# Side-chain replacements in a nanobody against a putative Se/S carrier protein

The target is a putative Se/S carrier protein-like domain-containing protein from Bacillota, possibly just one domain of it: MINQEELYIIVFESTHHAIAGEKIFKESNYKFDVIPTPREITHSCGLSIRFHKDKLNDVKMKMAEGNILIKGIYEIQKIDKDKIIHQVG

The starting binder is a nanobody: QVQLVQSGGGLVQAGGSLRLSCAASVRLSSIIWMGWYRQAPGKQRELVADIFLNGYELYADSGKGRFTISRDNAKNTVYLQMNRLKPEDTAVYYCHAFARGGGGGNAWGQGTQVTVSS

Structure prediction before any mutation:
Amino acid sequence: MINQEELYIIVFESTHHAIAGEKIFKESNYKFDVIPTPREITHSCGLSIRFHKDKLNDVKMKMAEGNILIKGIYEIQKIDKDKIIHQVG
Amino acid sequence: QVQLVQSGGGLVQAGGSLRLSCAASVRLSSIIWMGWYRQAPGKQRELVADIFLNGYELYADSGKGRFTISRDNAKNTVYLQMNRLKPEDTAVYYCHAFARGGGGGNAWGQGTQVTVSS
């Protein structure tokens, strides 16, 4: 079993904010992926950023400093072949 | 936008305790994370503790084991219990909240002075 509890997803208010958020991640040299927003998460733009849990404090402050509007933060848990997504905030 | 009103703080001798309170103008369910930062004279603002919507708690090493963050959803209030205070904990403590999109992101409280005498 790979480490299923080590990933977060930031979900953004709009594609504009997702693109701005990605720029901040790149400029900060954080490891991340841009992913399609999981179908379980509704009322959001279609792009999200996935990153490792140990970066949560850094990332949240960068989003705040950049005035990036986000819909929420979610935790990804993979159990065997299933994926479970829980809202953290 | 979200308004944060802080209370608590003050002067205490080393080894003492204080509880900080921060009341939000909206339900805590609208807030992704809420907690405290502090700034000592001549230093940059640093994280103290946060609590997330799902109850996850994040602590800086400087207060780990001595500080406890908690919340009361009915009162829209978050608390920081600070025990075994040290002179190094002297700072202005700022409540911080980050609301989900429609709430406009950042909110900061007015700040409260905590002074720990040796």

The site spans a target helix bearing Lys60, Met61 and Ala64, a loop containing Ile70, and strands carrying Ile73 and Val88. The nanobody's CDR2 pairs backbone to backbone with Val88, while CDR1 and CDR3 rest against Ile70. Both chains are numbered sequentially, without an antibody numbering scheme.

All structures and binding effects described here are computed, not measured. Each mutant is compared with the template, the best design up to that point.

## Lysine in place of Phe52

Lysine in place of the binder's Phe52 is predicted to be highly damaging. The CDR2 ring packs against target Leu56, Lys60 and Val88, whereas the mutant has no reliable docked position. A positive charge probably suits neither the hydrophobic patch nor the neighbouring lysine.

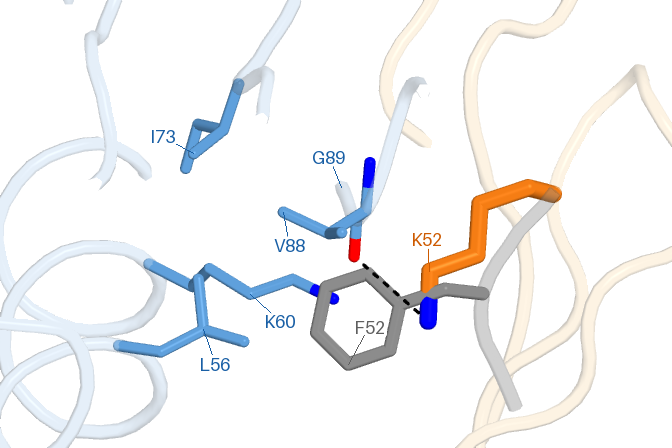
Lysine (orange) in place of Phe52 (gray), with target residues including Leu56, Lys60 and Val88 in blue. Here and below, any dashes link polar atoms that lie close in one sampled model; the discussion ignores those that don't recur across predictions.

## Leucine in place of Phe52

With leucine at the same binder position, predicted affinity again decreases sharply, and the binding mode becomes uncertain. Leucine is hydrophobic too, so the patch seems to need the size or flat face of the ring.

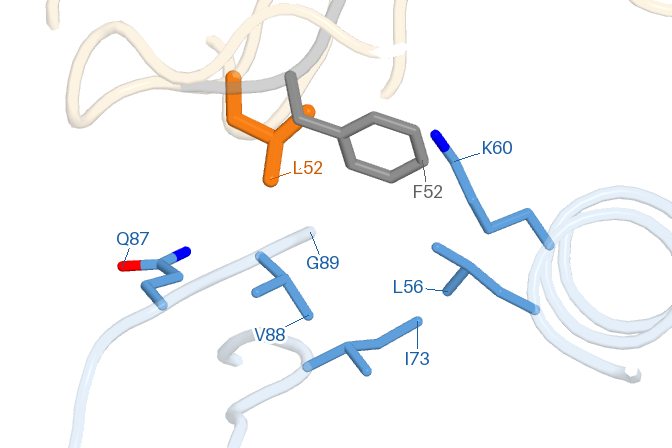
Leucine in place of Phe52, near target Leu56, Lys60 and Val88.

## Methionine in place of Arg100

Methionine in place of Arg100, in CDR3, is predicted to be very damaging. The arginine only grazes the target around Glu13, Ile70 and Lys71, yet the mutant cannot be placed with confidence. Such faint contacts do not explain the loss.

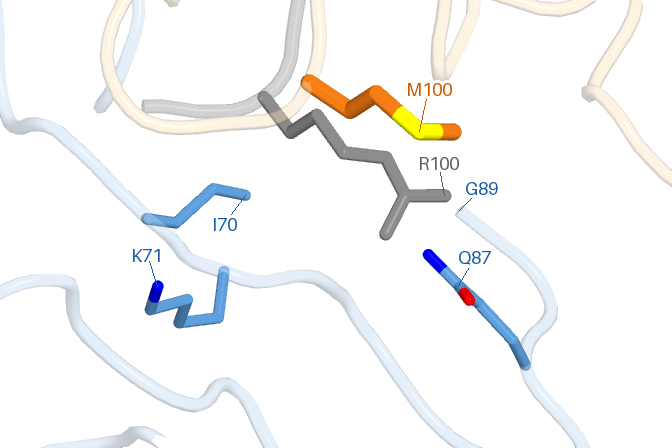
Methionine in place of Arg100, near target Ile70, Lys71 and Gly89.

## Aspartate in place of Asn54

Predicted affinity decreases with aspartate in place of the binder's Asn54. The asparagine lies against target Val88 and bonds to it through the backbone; the mutant yields no dependable complex. Since the shapes are so alike, the negative charge is the likely cause.

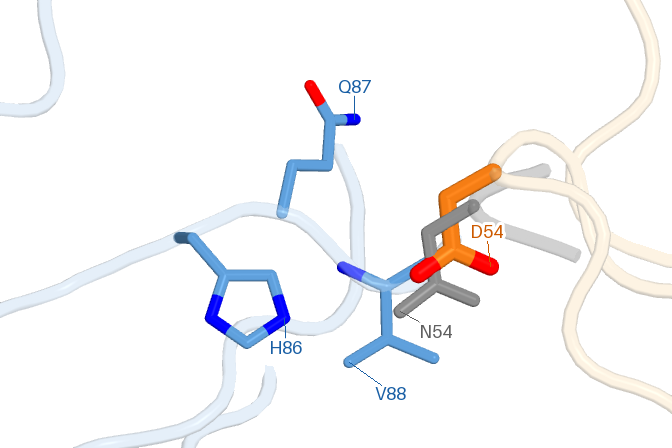
Aspartate in place of Asn54, beside target His86, Gln87 and Val88.

## Tryptophan in place of Asp50, arginine in place of Asn54

Together, these CDR2 replacements are predicted to be severely damaging, and no convincing complex emerges. Tryptophan cannot reproduce Asp50's salt bridge to target Lys60, and arginine may crowd the pairing with Val88. Their separate shares are unknown.

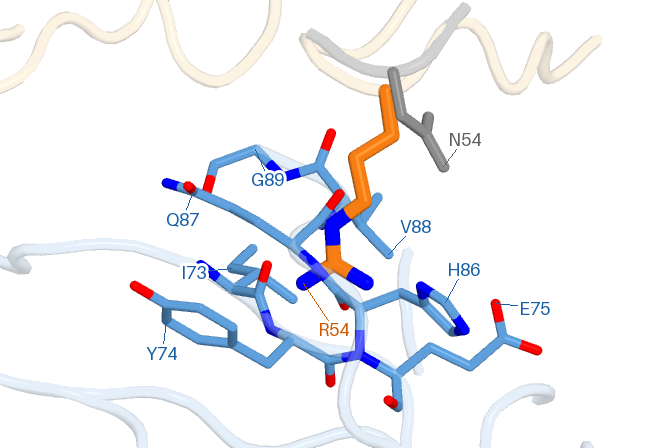
Arginine in place of Asn54, laid onto the template's pose near target Glu75, His86 and Val88.

## Asparagine in place of Leu58

Predicted affinity increases greatly with asparagine in place of Leu58, in CDR2. The leucine hardly reaches target Asn57 and Lys60, but the new amide hydrogen-bonds to Asn57. The nanobody also shifts, and its Tyr56 gains hydrogen bonds to target Glu75 and His86. Both the polar match and the repositioning may contribute. This mutant becomes the template.

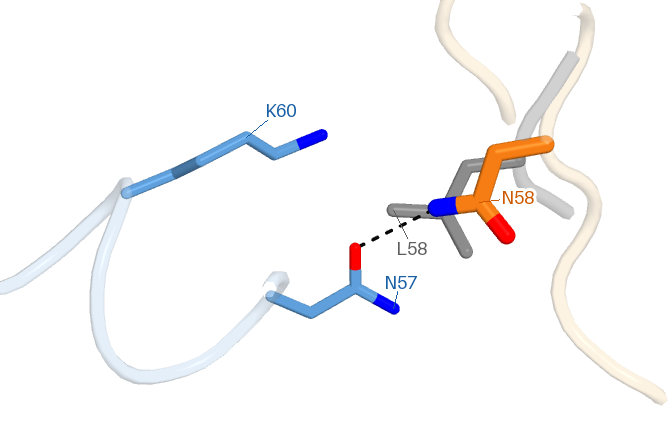
Asparagine in place of Leu58, beside target Asn57 and Lys60.

## Leucine in place of Phe52, asparagine in place of Gly101

This pair of binder replacements is predicted to be damaging. The nanobody moves, and its Leu52 meets target Gln87, Val88 and Gly89, abandoning Leu56 and Lys60. In CDR3, Asn101 lacks the glycine's backbone bond to target Ile70, while binder Ile32 loses its packing. Leucine's earlier result makes it a suspect, though asparagine may add to the loss.

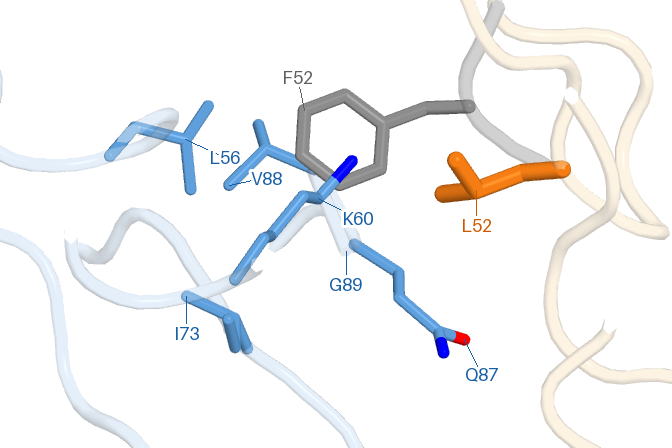
Leucine in place of Phe52, with target Leu56, Lys60, Gln87, Val88 and Gly89.

## Serines in place of Leu53 and Arg100

The two serines are predicted to be tolerated, with little change in affinity, so the template stays. Binder Ser53 keeps the backbone pairing with target Val88 and trades leucine's packing on Gly89 for a side-chain hydrogen bond to Val88's backbone. Binder Ser100, like the arginine, only skims the surface. Arginine thus appears dispensable in this setting, despite the methionine result.

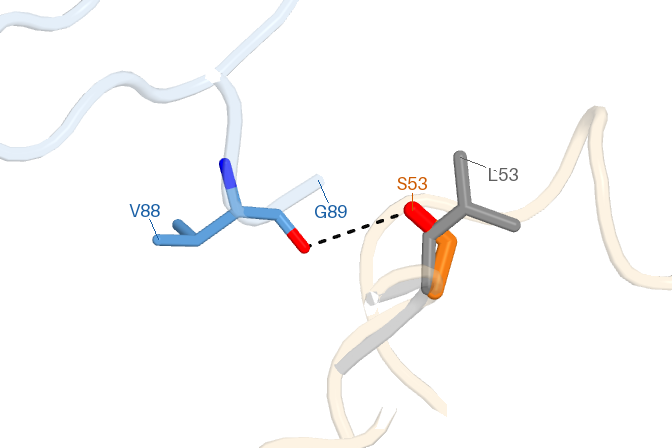
Serine in place of Leu53, beside target Val88 and Gly89.

## Lysine in place of Tyr56

Lysine in place of Tyr56, in CDR2, is predicted to be advantageous. The tyrosine hydrogen-bonds to target Glu75 and His86 and leans on Val88. Lysine instead forms a salt bridge with Glu75 and a hydrogen bond to target Tyr8. Pairing opposite charges plausibly outweighs the lost ring contacts, and the replacement joins Asn58 in the template.

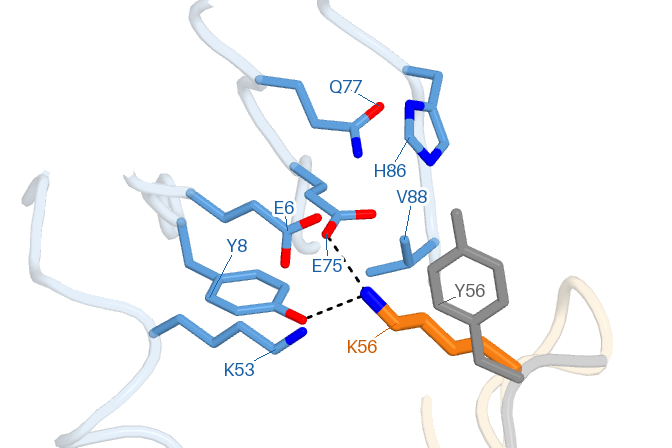
Lysine in place of Tyr56, among target Tyr8, Glu75, His86 and Val88.

## Lysine in place of Gly104

Predicted affinity is essentially unchanged by lysine in place of Gly104, which is not kept. Either residue at this CDR3 position merely brushes target Leu69, so the added charge apparently finds no partner.

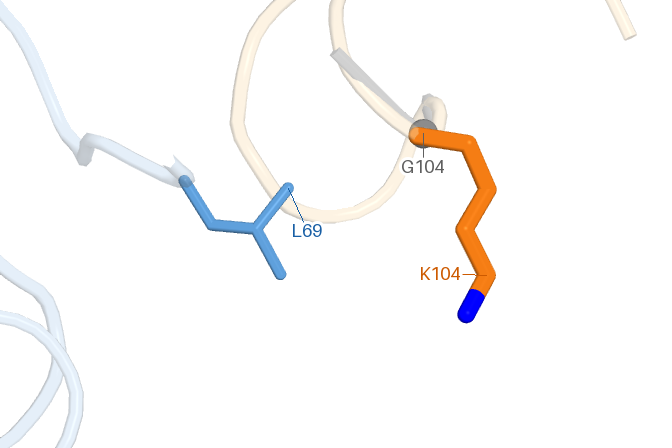
Lysine in place of Gly104, near target Leu69.

## Tyrosine in place of Asn58

Tyrosine in place of the binder's Asn58 brings a steep decrease in predicted affinity. The amide that bonds to target Asn57 is gone, and the docking is no longer reliable. The ring may be too bulky for this spot against the helix.

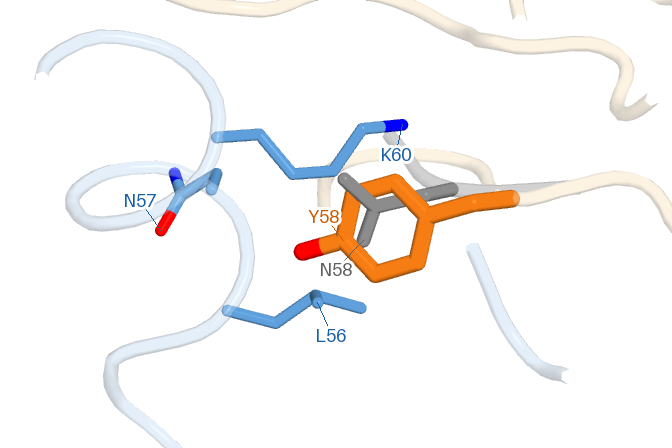
Tyrosine in place of Asn58, beside target Leu56, Asn57 and Lys60.

## Asparagine in place of Asp50, glycine in place of Leu53

These CDR2 replacements are jointly predicted to be very damaging, leaving no trustworthy model of the complex. Neutral asparagine cannot keep the salt bridge to target Lys60. Glycine removes the side chain that rests on target Gly89 and may loosen the backbone paired with Val88. Either could be responsible.

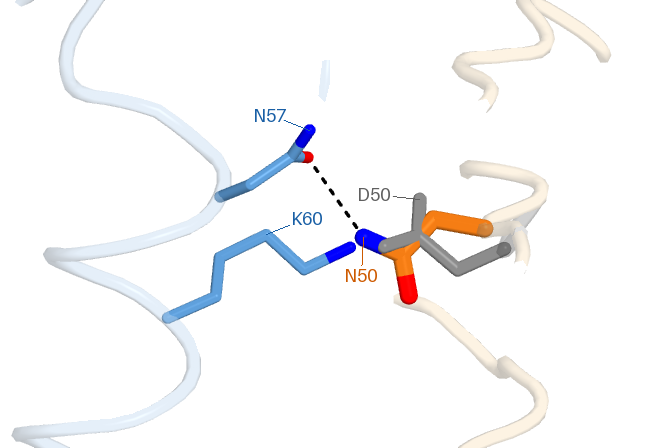
Asparagine in place of Asp50, near target Asn57 and Lys60.

## Serine in place of Asn54, asparagine in place of Gly104

This combination is predicted to be tolerated but offers no gain, and is set aside. Binder Ser54 preserves the contacts with target Val88 and adds a hydrogen bond to its backbone, while binder Asn104 stays peripheral. Elsewhere, binder Gly101 loses its bond to target Ile70, perhaps offsetting any benefit. Position 54 seems comfortable with small, neutral, polar residues.

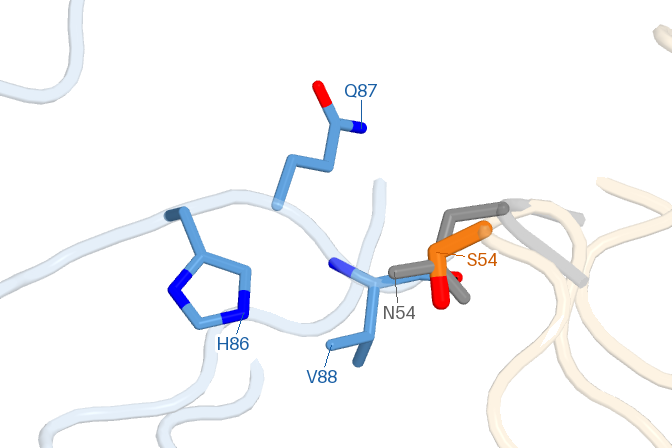
Serine in place of Asn54, beside target His86, Gln87 and Val88.

## Glutamine in place of Phe52

Predicted affinity decreases substantially with glutamine in place of the binder's Phe52. The amide hydrogen-bonds to target Lys60 and the Val88 backbone, but the ring's packing on Leu56, Ile73 and Val88 disappears. Binder Lys56 also loses its links to target Tyr8 and Glu75. New hydrogen bonds seem a poor exchange for covering this hydrophobic patch.

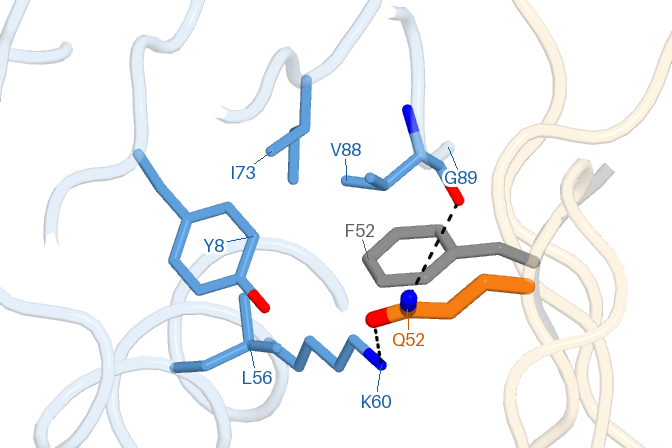
Glutamine in place of Phe52, among target Leu56, Lys60, Ile73 and Val88.

## Serines in place of Leu53 and Gly101

Predicted affinity increases with these two serines. Binder Ser53 again bonds to the backbone of target Val88. Binder Ser101 gives up glycine's bond to target Glu13 but keeps the backbone pairing with Ile70, adds a side-chain bond to that backbone, and packs on Leu69 and Ile70. Framework Tyr37 and Leu47 also gain packing on the target helix. Ser53 brought no gain alongside Ser100, which hints at a role for Ser101, but neither is tested alone. Both enter the template.

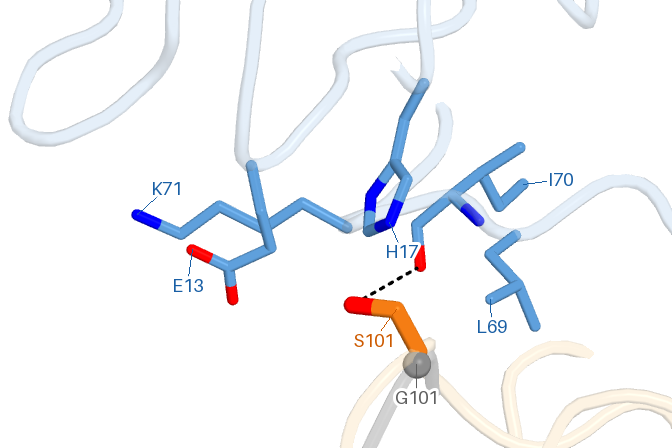
Serine in place of Gly101, near target Glu13, Leu69 and Ile70.

## Proline in place of Gly105

Proline in place of Gly105, in CDR3, is predicted to be neutral and is not adopted. It packs on target Asn67 and Leu69, where glycine makes scant contact. However, binder Tyr37 and Leu47 lose contacts with the target helix, so gains and losses may cancel.

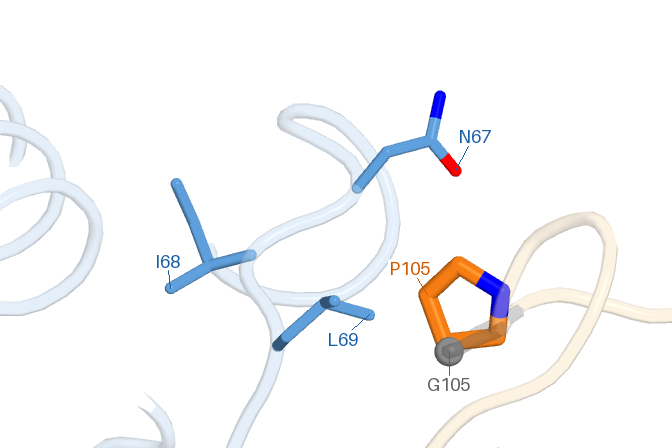
Proline in place of Gly105, beside target Asn67, Ile68 and Leu69.

## Arginine in place of Gly104

Arginine in place of the binder's Gly104 leaves predicted affinity about the same, and the template stands. Like glycine and lysine, it only skirts target Leu69, suggesting that this position faces mostly solvent.

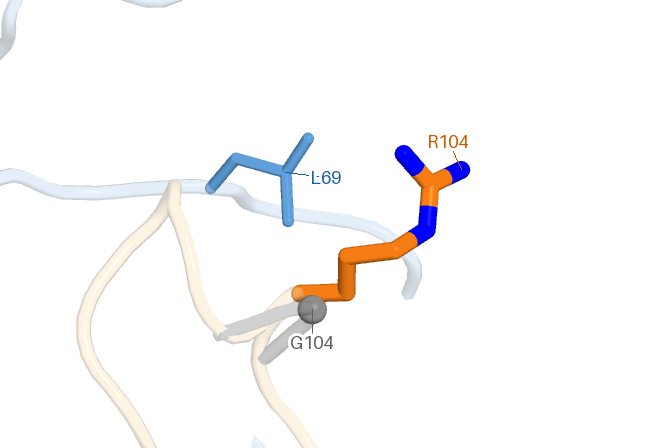
Arginine in place of Gly104, near target Leu69.

## Histidine in place of Asn58

Histidine in place of the binder's Asn58 is predicted to be strongly damaging. It makes only glancing contact and loses the hydrogen bond to target Asn57. Binder Tyr37 and Leu47 lose helix contacts too, although Ser101 now reaches target Glu13. Polarity alone seems insufficient here; the compact amide's geometry probably matters.

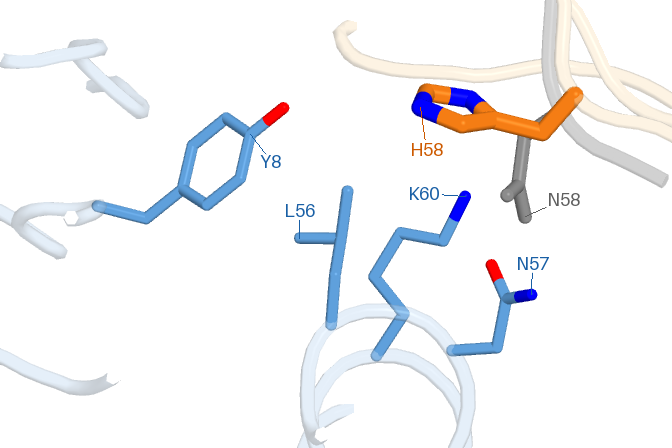
Histidine in place of Asn58, among target Tyr8, Leu56, Asn57 and Lys60.

## The resulting nanobody

The best design carries Ser53, Lys56, Asn58 and Ser101. Its interface is modelled with confidence, and its predicted affinity is far above that of the starting nanobody.

Its sequence is: QVQLVQSGGGLVQAGGSLRLSCAASVRLSSIIWMGWYRQAPGKQRELVADIFSNGKENYADSGKGRFTISRDNAKNTVYLQMNRLKPEDTAVYYCHAFARSGGGGNAWGQGTQVTVSS

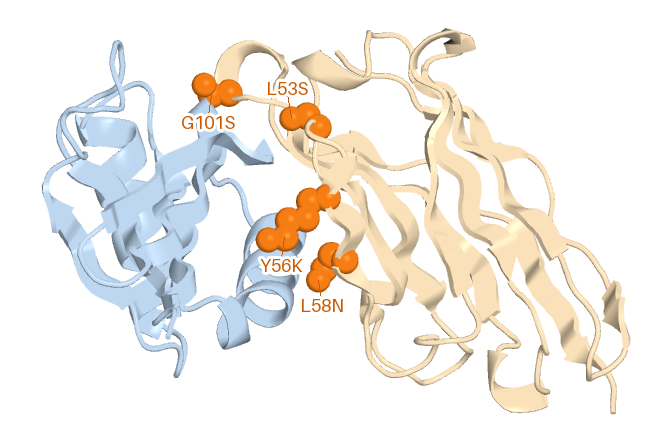
The final complex, with the target in pale blue, the binder in pale orange and the side chains that differ from the start as orange spheres.

## What this target wants from a binder

The predictions favor a hydrophobic core with well-matched polar partners around it. Binder Phe52 covers target Leu56, Lys60 and Val88, while binder Ile32, Trp33 and Phe98 pack around target Ile70 and Ile73. Nearby, the models favor a compact amide at binder position 58 for target Asn57 and a positive charge at 56 for target Glu75. They also support keeping Asp50 opposite target Lys60, though it is only ever replaced alongside another residue.

Where the binder pairs with the target's backbone, at Val88 and Ile70, small neutral polar side chains do well in the models: serine at 53 and 101, and asparagine or serine at 54. Binder positions 104 and 105 accept the replacements tried without predicted benefit.

The predictions argue against smaller or polar substitutes for Phe52, leucine or rings at 58, charge at 54, and methionine at 100.